The target is an acetyltransferase from Brachyspira, possibly a single domain of the protein. Its site includes a helical face bearing Ile40, Tyr43 and Tyr47, strands around Met76 and Asn108, and a loop from Asp132 to Phe138.

Target sequence: MTIYETKNRDDELIDKLYIIWEKSVRATHLFLKEDDIINISKYVKKYLIEIKHLIIAEMENNIVGFMGIENKKLEMLFLDPEVIGNGIGRKLIQYAAYNYNIEEVSVNEQNTNAYNFYKHIGFEDYKRDEYDELGNNFPIIYMKLKNL

Starting 93-residue minibinder: LRFTIEEIFERRAEFVAARVEDPEERERLFRALKAAIRTAAVTREELEEVARRHRPGLDIEGEDFDRYAAVLREAVFRVFRYLMRELGGGAQQ

Predicted structure:
Amino acid sequence: MTIYETKNRDDELIDKLYIIWEKSVRATHLFLKEDDIINISKYVKKYLIEIKHLIIAEMENNIVGFMGIENKKLEMLFLDPEVIGNGIGRKLIQYAAYNYNIEEVSVNEQNTNAYNFYKHIGFEDYKRDEYDELGNNFPIIYMKLKNL
Amino acid sequence: LRFTIEEIFERRAEFVAARVEDPEERERLFRALKAAIRTAAVTREELEEVARRHRPGLDIEGEDFDRYAAVLREAVFRVFRYLMRELGGGAQQ
């Protein structure tokens, strides 16, 4: 398995990463409407172009996952559902911690699975916002990387 | 998702615009935010287009444009962060 930061974000790469995003989201959000996916796709592709650091995971010359980092924050992490449970997410975070000194991730308080995953990696809570970006009472937990 | 995509876009725009006390300026900013969010406008060229439509007469070479564009761009990135957090974390290993 190979992990690297891409320096070239041509259309072919963006399309491959978008496919990973789409497969991941469909596997984990079974009731997501097609119109929602279409409307979100623009945002995904735009952020894949604009994010400061874009980290790729490959297995046997196939892209299996990616991570986006900006301002020492893990902003996105998506894996092909066929490789979930093989420790690839942990390896991406370890790579990012070593090479980019990532400090932070945020997670919805109600998303206990993601919260527990980051806890097991070595993140610890340091801040809580009671309200999300839309102004709704869906609290956000901010976690700092303490031990890897 | 907890909300439809259109509801997400509208709620973010409303949340940002609500901080403006003047009702006319608030409504104008709300419309600009919705336009920027719906189109994912983040580049200077994209934000200039939003400004031309929603703040006619704003000098795109001035500091007022830079502040205006920064507000719009941040709102778009906040929607992105919201969506990536809502749709991520399901199977992160």
């Amino acid at each position: 398995m190979t992990i690297y930061e891409t320096k070239n974000r041509d259309d072919e790469l963006i399309d491959k990463l978008y496919i990973i995003w789409e497969k991941s989201v469909r596997a984990t959000h079974l009731f997501l409407k097609e119109d929602d996916i279409i409307n979100i796709s623009k945002y995904v592709k735009k952020y894949l172009i604009e994010i400061k650091h874009l980290i790729i995971a490959e297995m046997e010359n196939n892209i299996v996952g990616f991570m986006g980092i900006e301002n020492k924050k893990l902003e996105m992490l998506f894996l092909d559902p066929e490789v979930i449970g093989n420790g690839i997410g942990r390896k991406l975070i370890q790579y990012a911690a070593y090479n980019y000194n990532i400090e932070e991730v945020s997670v919805n308080e109600q998303n206990t699975n993601a919260y527990n995953f980051y806890k097991h990696i070595g993140f610890e809570d340091y801040k809580r916002d009671e309200y999300d970006e839309l102004g709704n009472n869906f609290p956000i937990i901010y976690m700092k990387l303490k031990n890897l | 998702l907890r909300f439809t995509i259109e509801e997400i876009f509208e709620r973010r725009a409303e949340f940002v615009a609500a901080r403006v006390e003047d009702p006319e300026e608030r409504e104008r900013l709300f419309r600009a935010l919705k336009a920027a969010i719906r189109t994912a406008a983040v580049t200077r060229e994209e934000l200039e287009e939003v400004a031309r439509r929603h703040r006619p007469g704003l000098d795109i070479e001035g500091e007022d444009f830079d502040r205006y564009a920064a507000v719009l761009r941040e709102a778009v990135f906040r929607v992105f962060r919201y969506l990536m957090r809502e749709l991520g974390g399901g199977a992160q290993q």

All complexes are computer models, so binding outcomes are predicted rather than measured. Each trial mutates the template, the best binder so far, and is compared with it. Mutations carry forward only when the variant ranks better.

Problem: What happens with arginine in place of Phe15 and tyrosine in place of Phe80?

Solution: The ranking holds about level. In helix 1, Arg15 keeps contact with target Leu134 and hydrogen-bonds to the backbone of target Glu133, a bond that binder Arg12 loses. In helix 4, Tyr80 preserves aromatic packing against target Tyr43 and Tyr47.

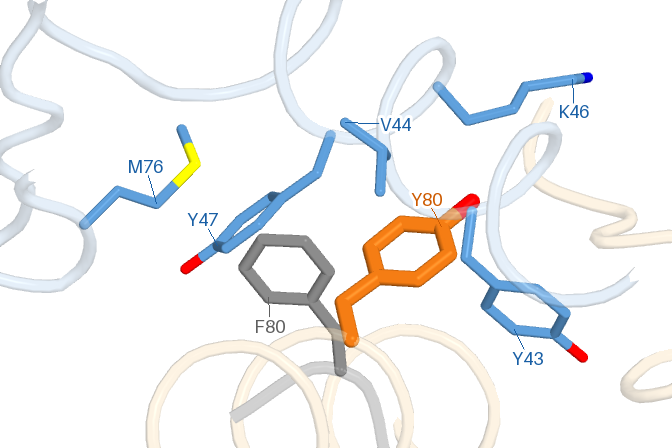
Tyrosine (orange) in place of Phe80 (gray), with target residues including Tyr43 and Tyr47 in blue. Here and below, any dashes link polar atoms that lie close in one sampled model; some don't hold up in repeat predictions, and the text doesn't count them.

Problem: How does the binder fare with glycine in place of Leu1 and valine in place of Phe77?

Solution: Predicted binding is about the same. The N-terminal residue lets go of target Leu32, Asp36 and Ile40, and the smaller Val77 in helix 4 only grazes target Tyr47. These contacts appear dispensable here.

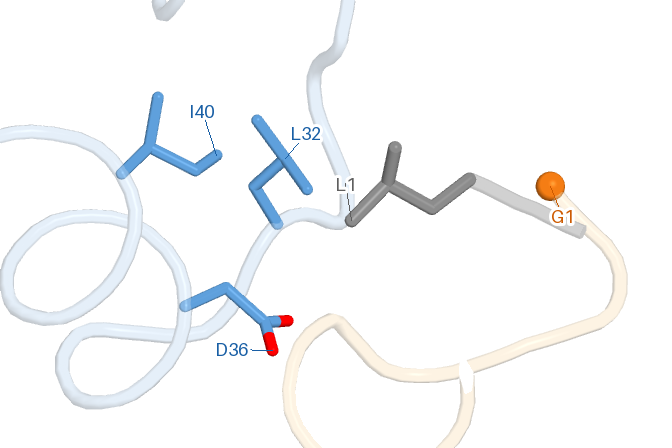
Glycine in place of Leu1, beside target Leu32, Asp36 and Ile40.

Problem: What about aspartate in place of Glu46 and lysine in place of Tyr82?

Solution: This variant ranks worse. Asp46 in helix 3 keeps the salt bridge to target Lys46. Lys82 in helix 4 trades packing against target Glu133 for a salt bridge to target Asp132, which may not repay the loss of a ring, though neither mutation is tested alone.

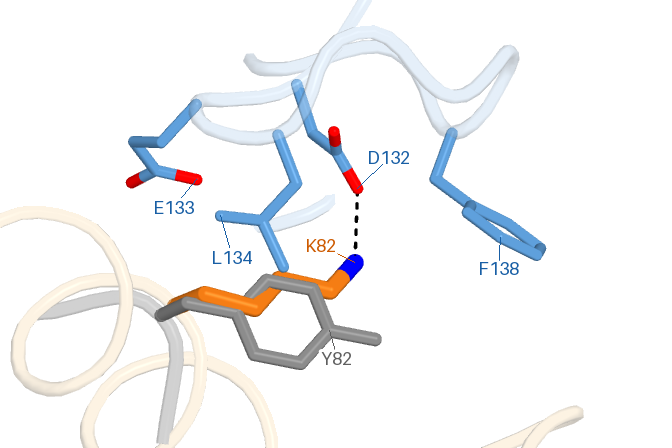
Lysine in place of Tyr82, near target Asp132, Glu133 and Leu134.

Problem: What follows from aspartate in place of Thr39 and tyrosine in place of Ala91?

Solution: The variant is predicted to bind better and becomes the template. Position 39 in helix 2 has no steady target contact either way. In the C-terminal tail, alanine touches target Ile84, whereas tyrosine reaches target Leu77, Phe117 and Tyr118. That hydrophobic packing may help, but its share is not isolated.

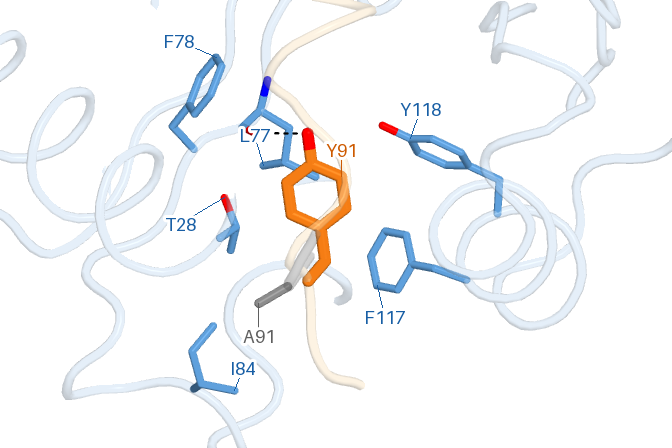
Tyrosine in place of Ala91, among target Leu77, Ile84, Phe117 and Tyr118.

Problem: What is the effect of methionine in place of Arg11 and phenylalanine in place of Val79?

Solution: The design ranks better, and both mutations are kept. Met11 in helix 1 stays against target Leu134 but gives up a hydrogen bond to target Asn136. Phe79 in helix 4 reaches target Tyr43, where valine has no steady contact, so added aromatic packing is a plausible contributor.

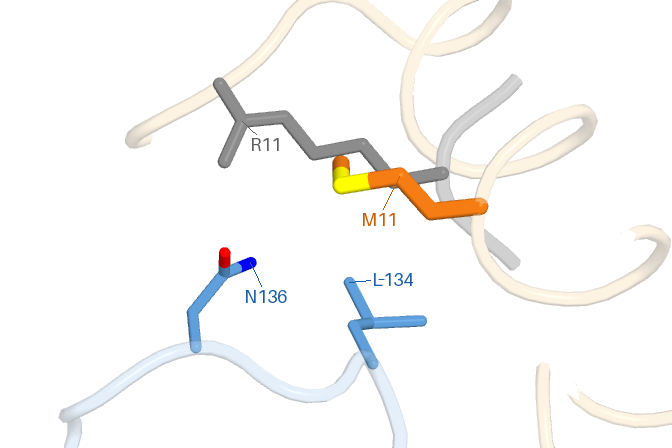
Methionine in place of Arg11, by target Leu134 and Asn136.

Problem: How do valine in place of Phe9, serine in place of Arg78 and alanine in place of Tyr91 perform?

Solution: Better binding is predicted, making this the template. Val9 in helix 1 loses target Tyr43, Ala91 loses the tyrosine's contacts, and position 78 in helix 4 still only brushes target Glu133. Binder Arg12 and Phe15 gain packing on that glutamate, but the contacts do not clearly explain the improvement.

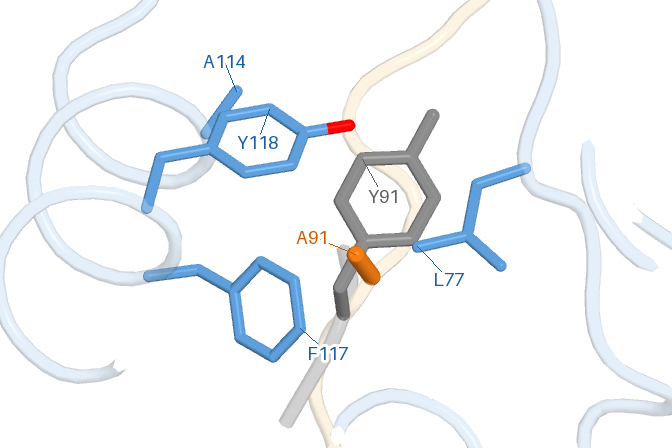
Alanine in place of Tyr91, near target Leu77, Phe117 and Tyr118.

Problem: What comes of methionine in place of Arg12, leucine in place of Ile37 and aspartate in place of Gln93?

Solution: The rank hardly moves. Met12 keeps packing against target Glu133 and Leu134 without arginine's hydrogen bond, and position 37 in helix 2 remains marginal. Terminal Asp93 adds backbone hydrogen bonds to target Gly85 and Gly87.

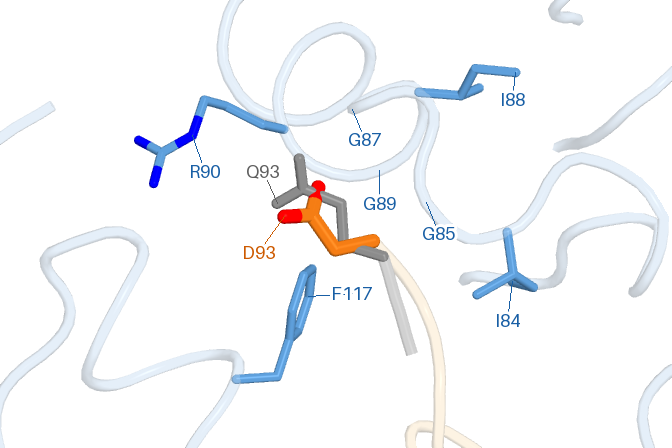
Aspartate in place of Gln93, with target Gly85, Gly87 and Phe117.

Problem: What if helix 1 carries valine in place of Ile5 and glutamine in place of Met11?

Solution: It is predicted to bind about equally well. The shorter Val5 retains target Asn39 and Ile40 but loses Tyr43. Gln11 still rests on target Leu134 and restores a hydrogen bond to target Asn136, so the changes may be minor or may offset each other.

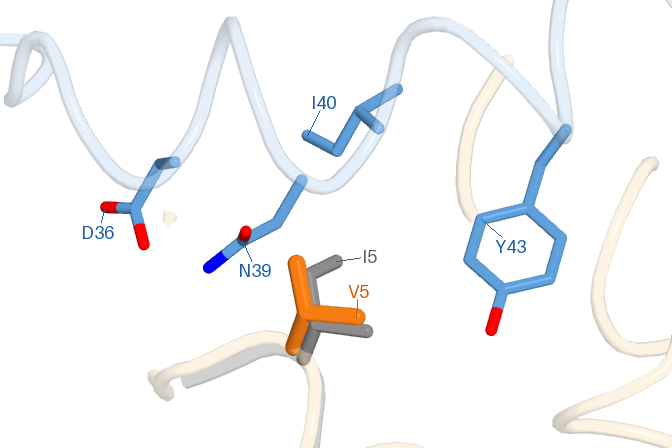
Valine in place of Ile5, facing target Asn39, Ile40 and Tyr43.

Problem: How does a tail with histidine in place of Gly90 and asparagine in place of Gln93 compare?

Solution: It ranks alongside the template. His90 turns a glancing contact with target Thr28 into a hydrogen bond and also touches target His29. Asn93 exchanges packing on target Phe117 for a backbone bond to target Gly87. Exposed polar bonds may gain little because water competes for them.

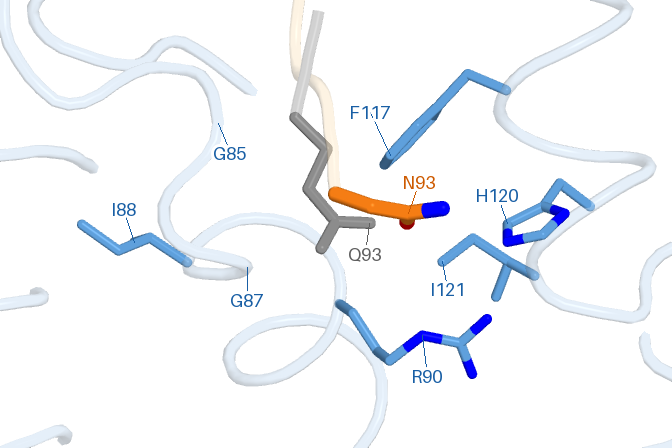
Asparagine in place of Gln93, near target Gly87 and Phe117.

Problem: What results from glutamine in place of Phe15 and tyrosine in place of Leu87?

Solution: Little changes in predicted binding. Gln15 packs less widely but hydrogen-bonds to the backbone of target Glu133. Tyr87 in helix 4 loses target His29 while keeping leucine's hydrophobic partners, target Trp21, Val25, Leu32 and Ile40, suggesting that this patch has room for a ring.

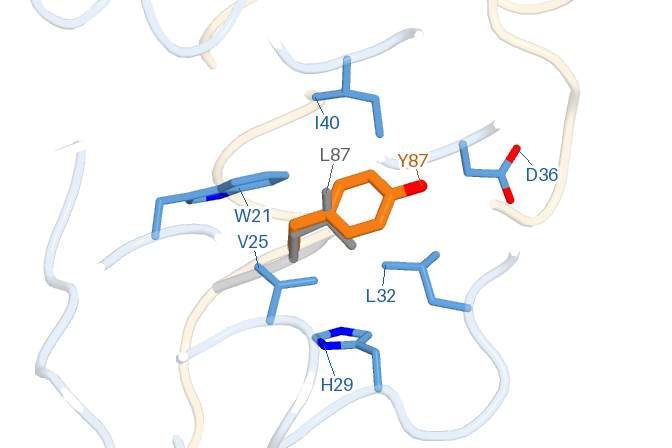
Tyrosine in place of Leu87, among target Trp21, Val25, Leu32 and Ile40.

Problem: What about valine in place of Phe80, histidine in place of Arg81 and tryptophan in place of Gln92?

Solution: The combination ranks worse. In helix 4, Val80 loses target Lys46, while His81 loses target Tyr47 and hydrogen-bonds to target Glu75 and Ser106. Trp92 adds tail packing around target Phe117. Binder Tyr82, Leu83 and Arg85 also shed contacts, so poorer seating of the helix may outweigh the gains.

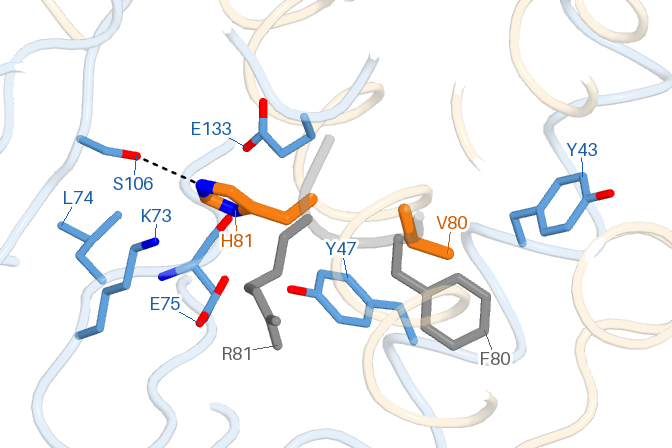
Histidine in place of Arg81 and valine in place of Phe80, with target Tyr43, Tyr47 and Glu75.

Problem: Where do histidine in place of Thr4, tryptophan in place of Ala40 and isoleucine in place of Leu87 leave the design?

Solution: It is predicted to bind far worse. In the loops, His4 newly touches target Lys33, and Trp40 adds target Tyr47 to alanine's partners, Tyr43 and Lys46. Ile87 loses target Leu32. Bulk at position 40 or a beta-branched residue in helix 4 could disturb the fit, but the cause is unresolved.

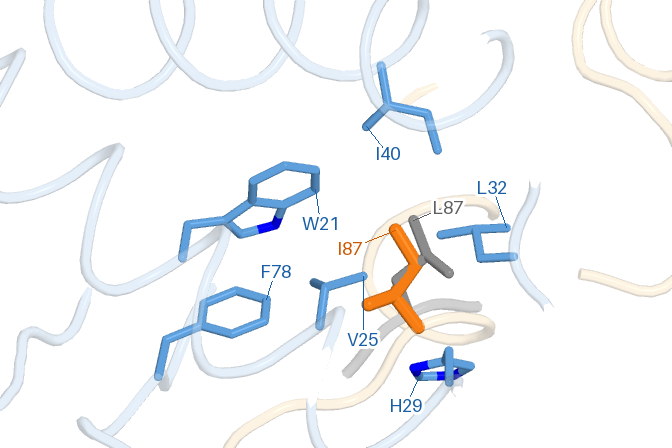
Isoleucine in place of Leu87, beside target Trp21, His29 and Leu32.

Problem: What happens with arginine in place of Phe15, arginine in place of Glu48 and valine in place of Phe79?

Solution: The ranking is essentially unchanged. Arg15 still lies against target Leu134 and Gly135, and position 48 in helix 3 stays off the interface. Val79 nearly loses target Tyr43, suggesting that the phenylalanine is not essential in this combination.

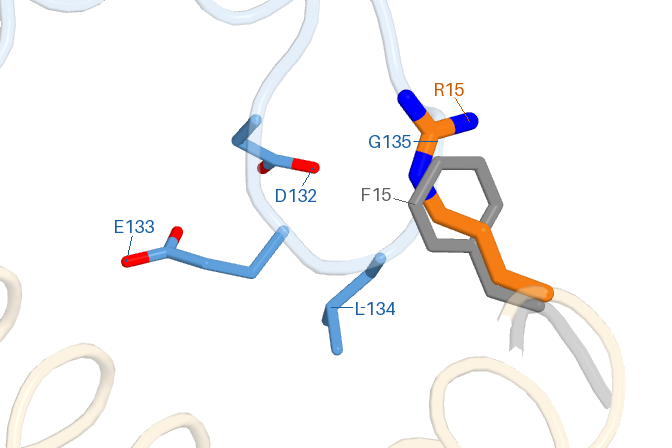
Arginine in place of Phe15, along target Glu133, Leu134 and Gly135.

Problem: How do isoleucine in place of Leu1, tryptophan in place of Ala40 and threonine in place of Arg85 fare?

Solution: They rank far worse, and the binder shifts on the target. Arg85 in helix 4 packs against target Val107, Asn108 and Ile140, hydrogen-bonds to that asparagine and forms a salt bridge with target Glu133. Short, neutral threonine loses all of this. Ile1 detaches and Trp40 again reaches target Tyr47, so the cost may be shared.

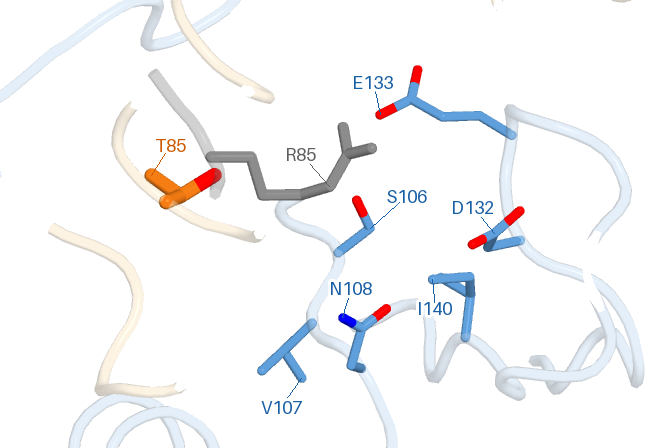
Threonine in place of Arg85, near target Asn108, Glu133 and Ile140.

Problem: What if helix 4 has tryptophan in place of Arg81, phenylalanine in place of Leu83 and methionine in place of Arg85?

Solution: Far worse binding is predicted. The binder cannot be placed reliably, so its new contacts are unknown. Removing two positive charges near target Glu75 and Glu133, or adding bulk beside target Tyr43 and Tyr47, could be responsible.

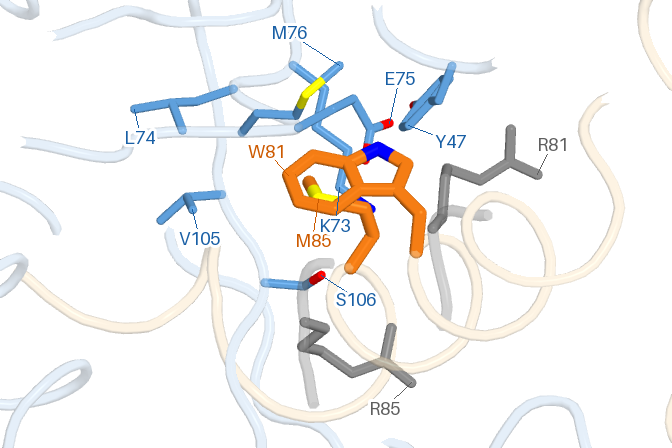
Methionine in place of Arg85 and tryptophan in place of Arg81, laid onto the template's pose near target Tyr47, Glu75 and Ser106.

Problem: What follows from lysine in place of Leu1 and threonine in place of Arg85?

Solution: The pair ranks worse. Lys1 leaves target Asp36 and Ile40, and Thr85 again forfeits arginine's network. Since the variant with Gly1 loses its N-terminal packing without dropping in rank, position 85 is the likelier cause.

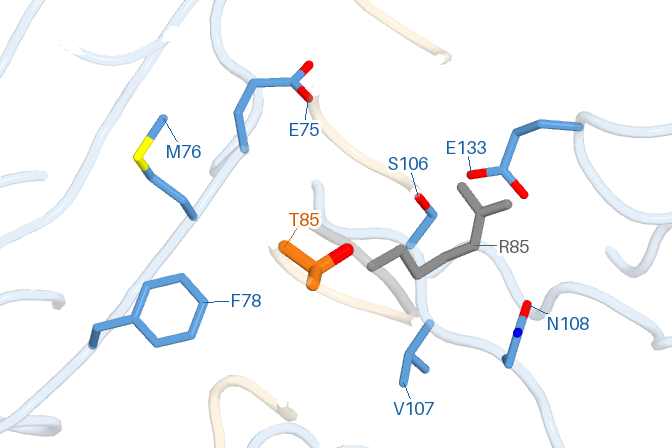
Threonine in place of Arg85, with target Glu75, Asn108 and Glu133.

Problem: What is the effect of serine in place of Leu1, leucine in place of Phe3 and aspartate in place of Gln93?

Solution: This design is predicted to bind worse. Ser1 disengages, Leu3 loses target Phe138, and binder Arg2 loses target Gln110 and Phe138. Asp93 keeps target Phe117 and is tolerated in an earlier trial. Suspicion falls on the N-terminal loop, although similar contact losses accompany Gly1 without penalty.

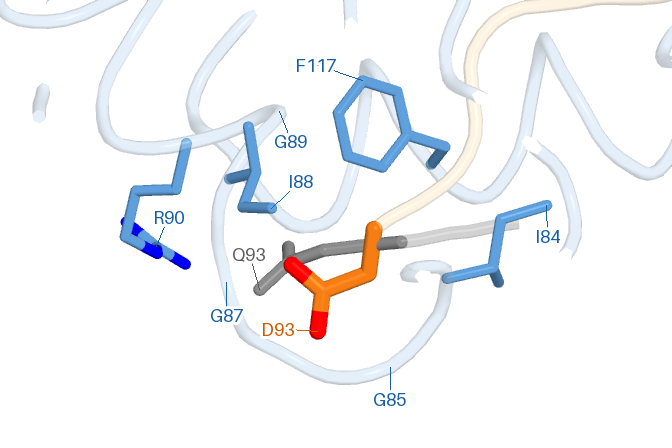
Aspartate in place of Gln93, beside target Gly87, Ile88 and Phe117.

Problem: How do proline in place of Leu1 and asparagine in place of Gly90 compare with the template?

Solution: They rank about the same. Pro1 touches target Leu32 instead of Asp36 and Ile40, while Asn90 gains hydrogen bonds to target Ser24 and the backbone of target Leu79. Losses at binder Leu87 and Gly88 may offset the new tail contacts.

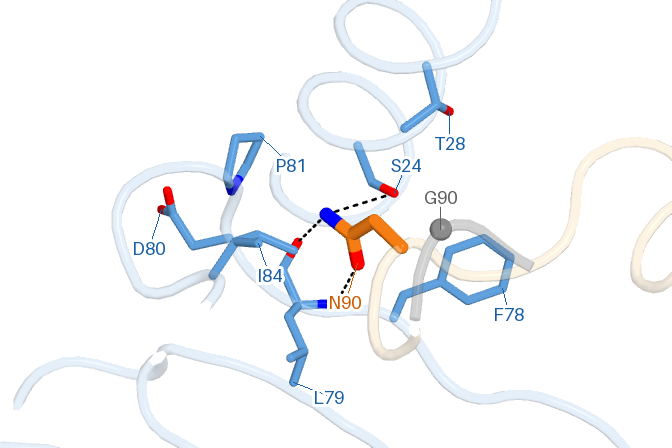
Asparagine in place of Gly90, near target Ser24, Leu79 and Ile84.

The best design overall comes from the sixth trial and ranks far better than the start, with a confidently modelled interface. It carries Val9, Met11, Asp39, Ser78 and Phe79, with position 91 back at alanine.

Final sequence: LRFTIEEIVEMRAEFVAARVEDPEERERLFRALKAAIRDAAVTREELEEVARRHRPGLDIEGEDFDRYAAVLREAVFSFFRYLMRELGGGAQQ

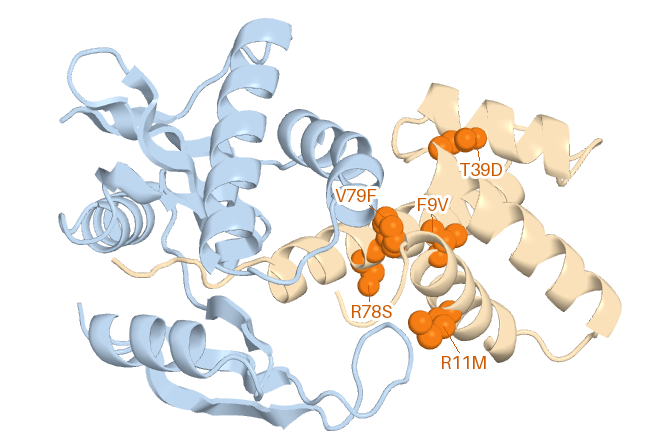
The final complex, with the target pale blue, the binder pale orange and side chains that differ from the start as orange spheres.

The predictions favor an interface built on binder helix 4. The strongest case is for arginine at 85, whose length and charge link target Asn108 and Glu133. Aromatic residues suit position 80, against target Tyr43 and Tyr47, and position 82, against target Leu134. Binder Phe79, Leu83 and Met84 add hydrophobic packing, and leucine or tyrosine fits at 87. Elsewhere, the better-ranked designs keep a small residue at 40 and phenylalanine at 3, while positions 1, 11 and 15 and the tail accept varied side chains.

With the caution that mutations are always tested in groups, the predictions argue against replacing Arg85, putting tryptophan at 40, or trading the packing of helix 4 for new polar bonds.